Biochemist: The target is a putative toxin component of a bacterial toxin-antitoxin system.

Target sequence: MTYKLKFDRKAKKAFDKLGEPVKSQFKAKLREVLTNPHIVGSALRGRLSGCYKLKLKSSGYRLVYKVEDGELTILVLAIGKRERNEAYLKAEQSIARN

Starting minibinder: GSYTVELMVAFFDKDGNRHVRVITVVVESAKEAERATERLYRMAGRFLEERGLTEAYMDVDVDENESQ

Structural biologist: All structures and binding outcomes here are computed predictions, not measurements.

Biochemist: Could V20T, A56G and Y57F together cost the binder some of its grip?

Structural biologist: No, the predicted grip tightens greatly. On the binder's third strand, Phe57 gives up tyrosine's hydrogen bond to target Asn85, still packs against Leu48, Asn85 and Tyr88, and reaches Glu92. Binder Gly56 keeps the backbone pairing with target Arg47, while Thr20 only grazes Asn85. New links also form, including a salt bridge from binder Glu38 to target Arg45. No substitution can be credited alone, but this mutant becomes the current lead.

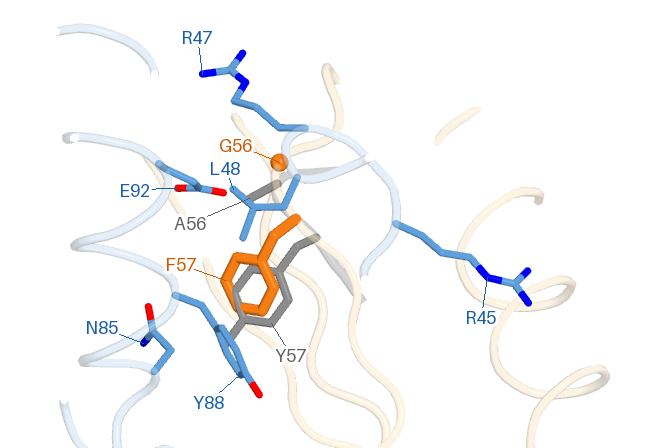
Y57F and A56G near target Arg47, Leu48, Asn85 and Tyr88, with old side chains gray, new ones orange and target residues blue. These views use one predicted model apiece and draw its polar contacts as dashes; only those that persist from model to model count as bonds in the text.

Biochemist: Do E55R, D61L and E64D confer improved recognition of the target?

Structural biologist: No, predicted recognition worsens. Binder Asp61 forms salt bridges with target Lys53, Lys55, Arg62 and Arg82, which uncharged leucine cannot do. Binder Arg55 leaves target Gly46, and Asp64 loses the backbone hydrogen bond to target Lys57. Removing negative charge from so basic a surface probably contributes.

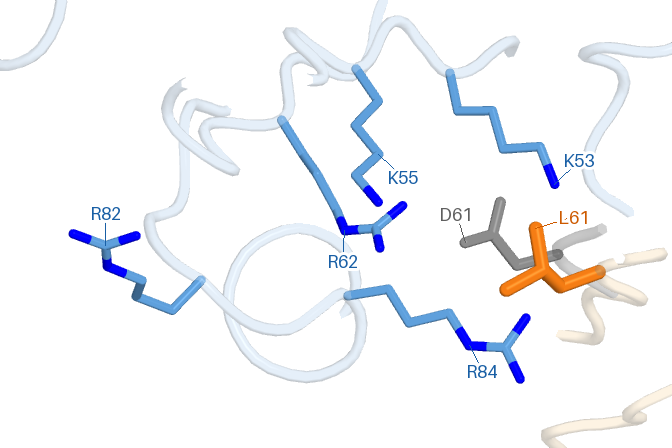
D61L with target Lys53, Lys55, Arg62 and Arg82.

Biochemist: For M8P, R18Y and D59F combined, which way does binding move?

Structural biologist: Sharply downward, with no reliable complex predicted. In the current lead, binder Met8 packs against target Arg82, Asn85 and Tyr88, Arg18 pairs with Glu92, and Asp59 with Lys53 and Arg82. The aromatic replacements cannot form salt bridges, and proline tends to disrupt strands, so several causes are possible.

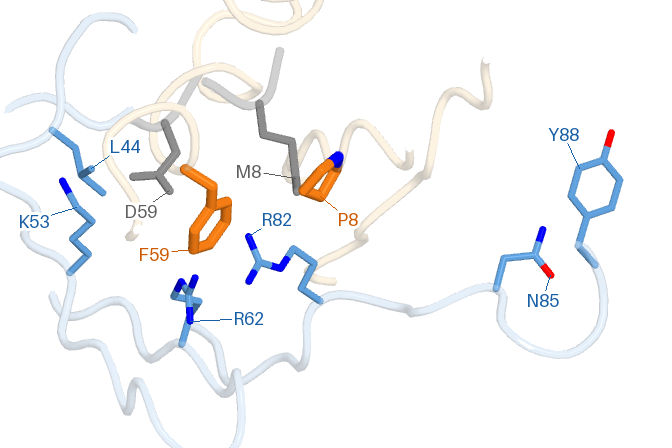
D59F and M8P with target Lys53, Arg82, Asn85 and Tyr88.

Biochemist: If a mutant with M8Q, G56A and F57Y were made, would it lose grip?

Structural biologist: Yes, its predicted grip would loosen severely, leaving no dependable placement to inspect. Two substitutions restore starting residues, perhaps undoing the earlier gain. The other puts a polar amide on the binder's first strand, where methionine lies against target Tyr88.

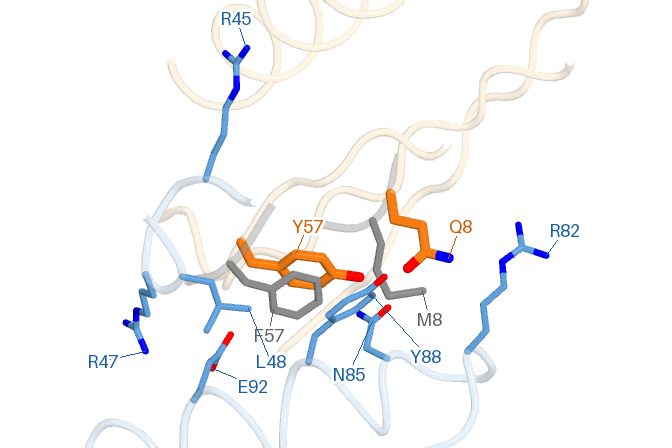
F57Y and M8Q with target Leu48, Arg82, Asn85 and Tyr88.

Biochemist: Could R18Y alone cost the binder some grip?

Structural biologist: Yes, the modelled grip loosens drastically, and the binder's position becomes uncertain. Arg18, on its second strand, hydrogen-bonds to target Asn85, packs against Leu89 and forms a salt bridge with Glu92. Tyrosine lacks that charge and flexibility, which plausibly explains the loss. This substitution could also suffice to explain the earlier triple mutant containing it.

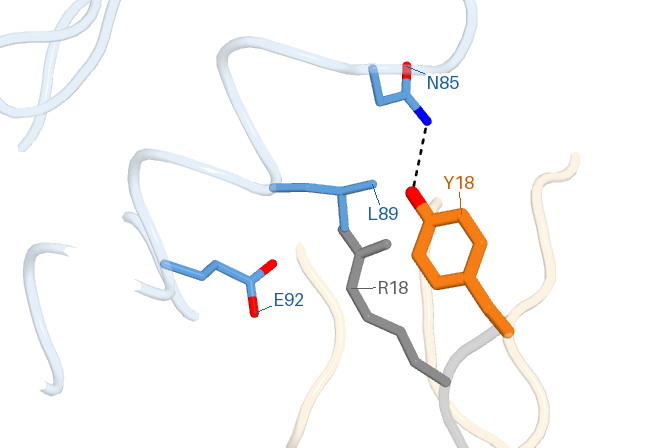
R18Y with target Asn85, Leu89 and Glu92.

Biochemist: Do F12M, E55L and D61G improve recognition?

Structural biologist: No, recognition is predicted to be far worse. Binder Met12 loses phenylalanine's packing against target Arg47, and Gly61 gives up the salt bridges to the basic cluster. Binder Leu55 rests on target Gly46 as glutamate does. Losing the acid at 61 is again a suspect, though never in isolation.

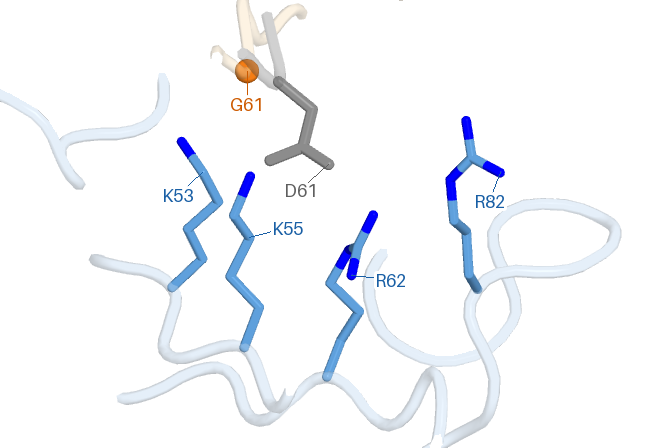
D61G with target Lys53, Lys55, Arg62 and Arg82.

Biochemist: In which direction do M8Q, Y41W and F57L shift binding?

Structural biologist: Steeply downward in the prediction. Binder Gln8 trades methionine's packing for a hydrogen bond to target Asn85. Binder Leu57 touches target Leu44 and Tyr88 but no longer Leu48. Trp41, on the binder's helix, still lies against target Arg45, although Glu38 loses its salt bridge there. Thinner nonpolar packing around target Tyr88 may be part of the cost.

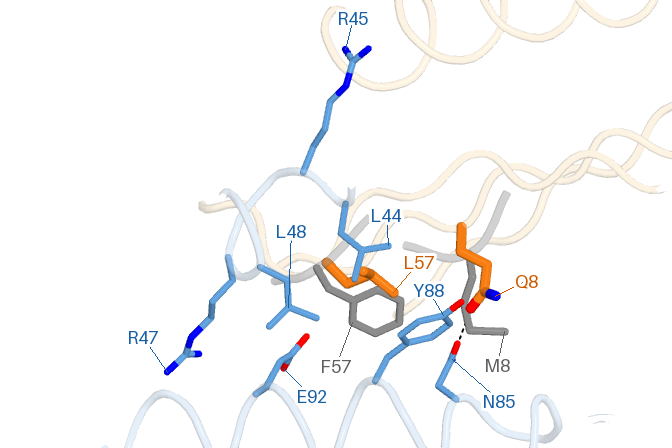
F57L and M8Q with target Leu44, Leu48, Asn85 and Tyr88.

Biochemist: Would a mutant carrying M8L, F47W and E55L lose grip?

Structural biologist: No, its grip is expected to tighten, and it becomes the current lead. Binder Leu8 leaves target Arg82 but stays against Asn85 and Tyr88, a nonpolar side chain beside an aromatic ring. Binder Leu55 remains on target Gly46, and Trp47, like the phenylalanine it replaces, makes no lasting contact. Binder Phe57 shifts from target Asn85 toward Leu89, and Arg18 loses its hydrogen bond to Asn85, which therefore seems dispensable. Which substitution helps is unresolved.

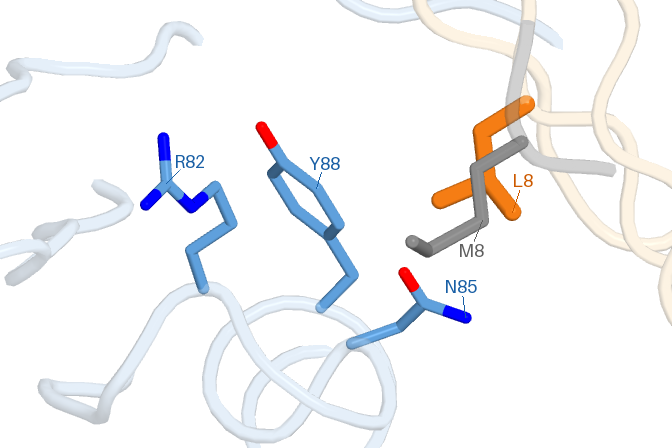
M8L with target Arg82, Asn85 and Tyr88.

Biochemist: Could Y41L, D63G and E64R cost the binder grip?

Structural biologist: Yes, the computed grip loosens greatly. Binder Gly63 loses aspartate's salt bridge to target Lys55 and its packing against Lys57. Binder Leu41 still touches target Arg45, but the Glu38 salt bridge disappears. Position 64 has no stable contact before or after, though arginine there may be unwelcome near the target's lysines.

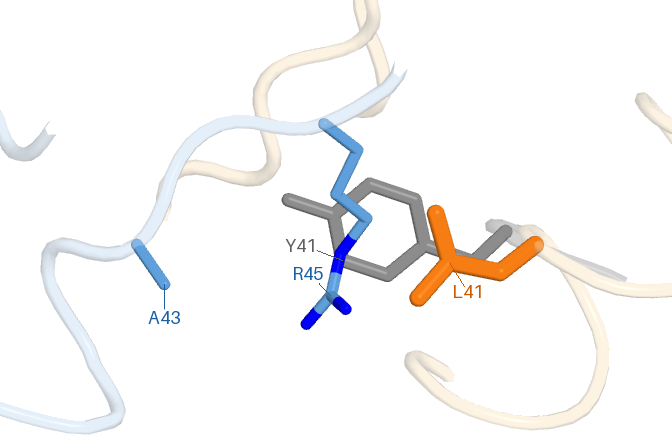
Y41L with target Ala43 and Arg45.

Biochemist: Do T20V, E50K and F57Y give better recognition?

Structural biologist: No, predicted recognition worsens greatly. Binder Tyr57 keeps target Leu48, Tyr88 and Glu92 but loses Leu89, and binder Arg18 loses its salt bridge to Glu92. Binder Val20 skims target Asn85 just as threonine does, and position 50 stays out of contact. The added hydroxyl may fit poorly among these leucines, but it is not tested alone.

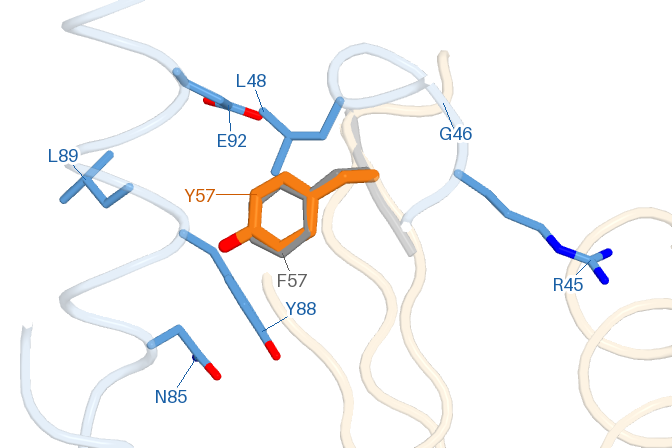
F57Y with target Leu48, Tyr88, Leu89 and Glu92.

Biochemist: For the L8F mutant, what is the direction of any change in binding?

Structural biologist: Downward, as modelled binding deteriorates. Phenylalanine meets the same target residues as leucine, Asn85 and Tyr88, while binder Glu38 loses its salt bridge to target Arg45. The local contacts do not explain this, though the larger, rigid ring may alter how the binder sits.

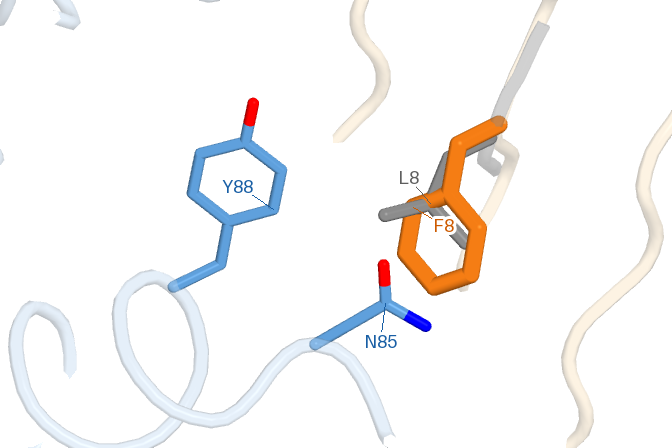
L8F with target Asn85 and Tyr88.

Biochemist: If A10S were made, would the binder lose grip?

Structural biologist: No, its predicted grip would tighten, making this mutant the current lead. Neither alanine nor serine at this first-strand position holds a contact with the target. Elsewhere, binder Asp59 gains a salt bridge to target Arg62, and Phe57 stops packing against Glu92. The benefit is presumably indirect.

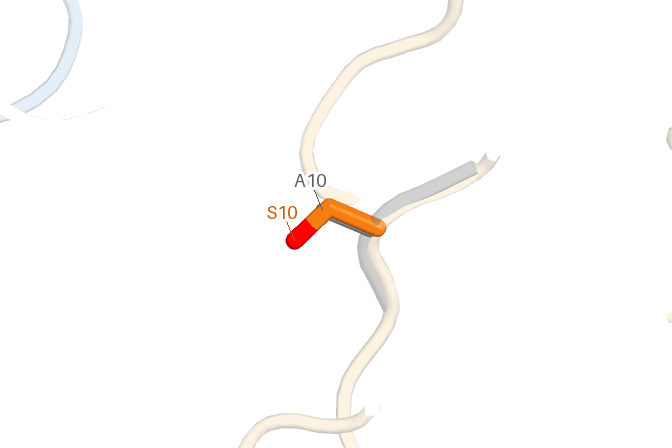
A10S, with no target residue close enough to be drawn.

Biochemist: Could S67P cost the binder some grip?

Structural biologist: No, the modelled grip stays about as before. Position 67 lies in the binder's tail, where neither residue engages the target and proline's rigidity is apparently tolerated. The current lead stands.

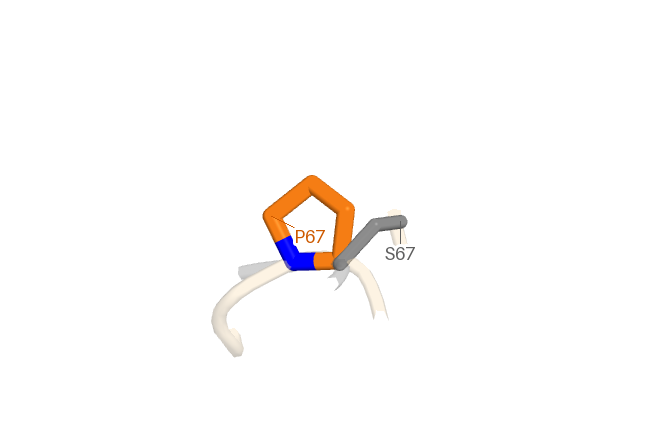
S67P, with no target residue near enough to show.

Biochemist: Do T20D, E38L and F57I confer improved recognition?

Structural biologist: No, computed recognition is much worse. Binder Leu38 cannot keep the salt bridge to target Arg45, and Ile57 exchanges target Leu89 for Glu92. Binder Asp20 still only brushes target Asn85, while Arg18 loses its pairing with Glu92. The third strand's contacts rearrange too, with binder Asp59 switching from target Arg62 to Arg82. Lost charge pairs and the missing ring could both contribute.

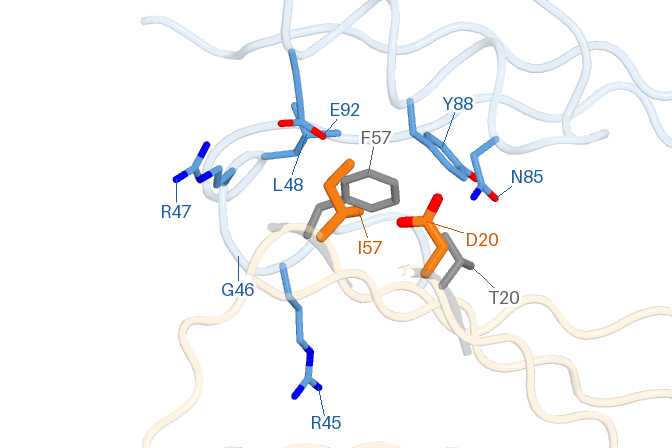
F57I and T20D with target Leu48, Asn85, Tyr88 and Glu92.

Biochemist: Which way does I23V move binding?

Structural biologist: No real change is predicted. It trims a methyl group from a second-strand residue that makes no persistent target contact either way, and both side chains suit a strand. It is not carried forward.

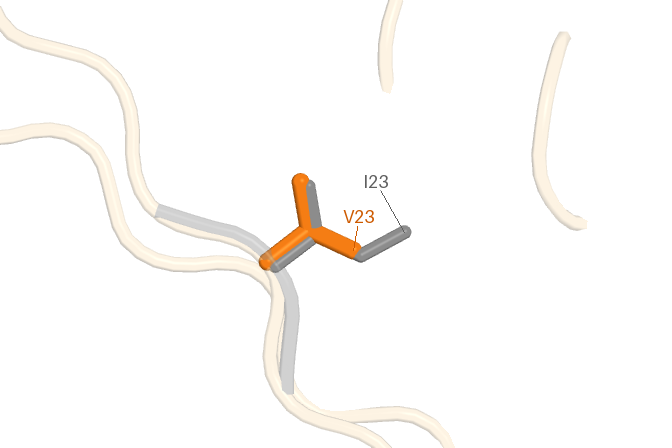
I23V, with no target residue within drawing range.

Biochemist: Would a mutant with L8F, Y41A and E64F lose grip?

Structural biologist: Yes, its grip is expected to loosen greatly. Binder Phe8 keeps target Asn85 but loses Tyr88, and Ala41 is too short to replace tyrosine's packing against target Arg45. Binder Phe64 gains a backbone hydrogen bond to target Lys57. L8F is unfavorable alone, and stripping the support from target Arg45 may add to that.

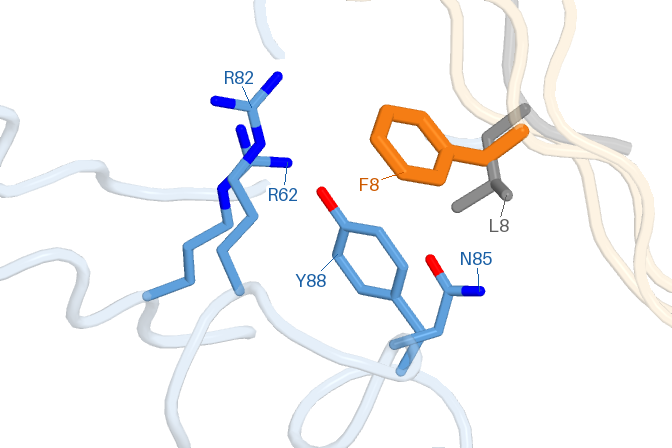
L8F with target Arg62, Arg82, Asn85 and Tyr88.

Biochemist: Which design is best overall?

Structural biologist: The one combining M8L, A10S, V20T, F47W, E55L, A56G and Y57F. It has a confidently modelled interface and is predicted to bind far better than the starting design.

Final sequence: GSYTVELLVSFFDKDGNRHTRVITVVVESAKEAERATERLYRMAGRWLEERGLTLGFMDVDVDENESQ

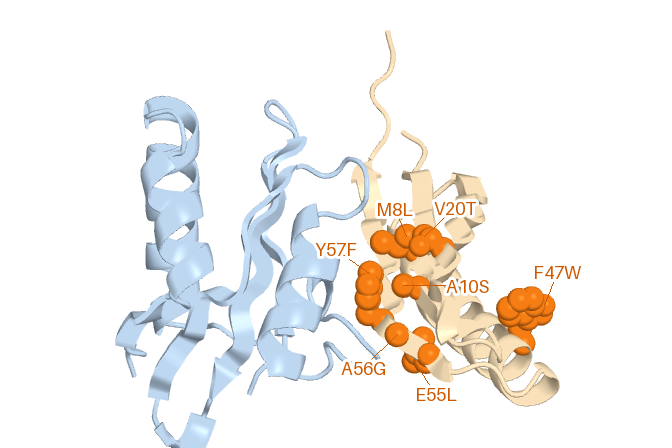
The whole final complex, with the target pale blue, the binder pale orange and side chains that differ from the start as orange spheres.

Biochemist: So what does this target want from a binder?

Structural biologist: The predictions favor a strand whose backbone, at binder Gly56, Met58 and Val60, bonds to target Arg47, Arg45 and Lys53. Along it, binder Asp59, Asp61 and Asp63 supply acids for target Lys53, Lys55, Lys57 and Arg62. Binder Glu6 and Glu38 pair with target Arg82 and Arg45, while binder Phe12 and Tyr41 lay rings against target Arg47 and Arg45.

They also favor nonpolar packing around target Tyr88, with leucine at binder position 8 and phenylalanine at 57, the latter reaching target Leu48 and Leu89. Binder position 18 wants a long, positive side chain for target Leu89 and Glu92, and serine is preferred to alanine at 10 despite making no direct contact.

The clearest things to avoid are tyrosine at binder position 18 and phenylalanine at 8, each unfavorable on its own. The predictions also discourage removing the interface acids, shrinking binder Tyr41, putting glutamine or proline at 8, or replacing Phe57, although that evidence comes only from combined substitutions.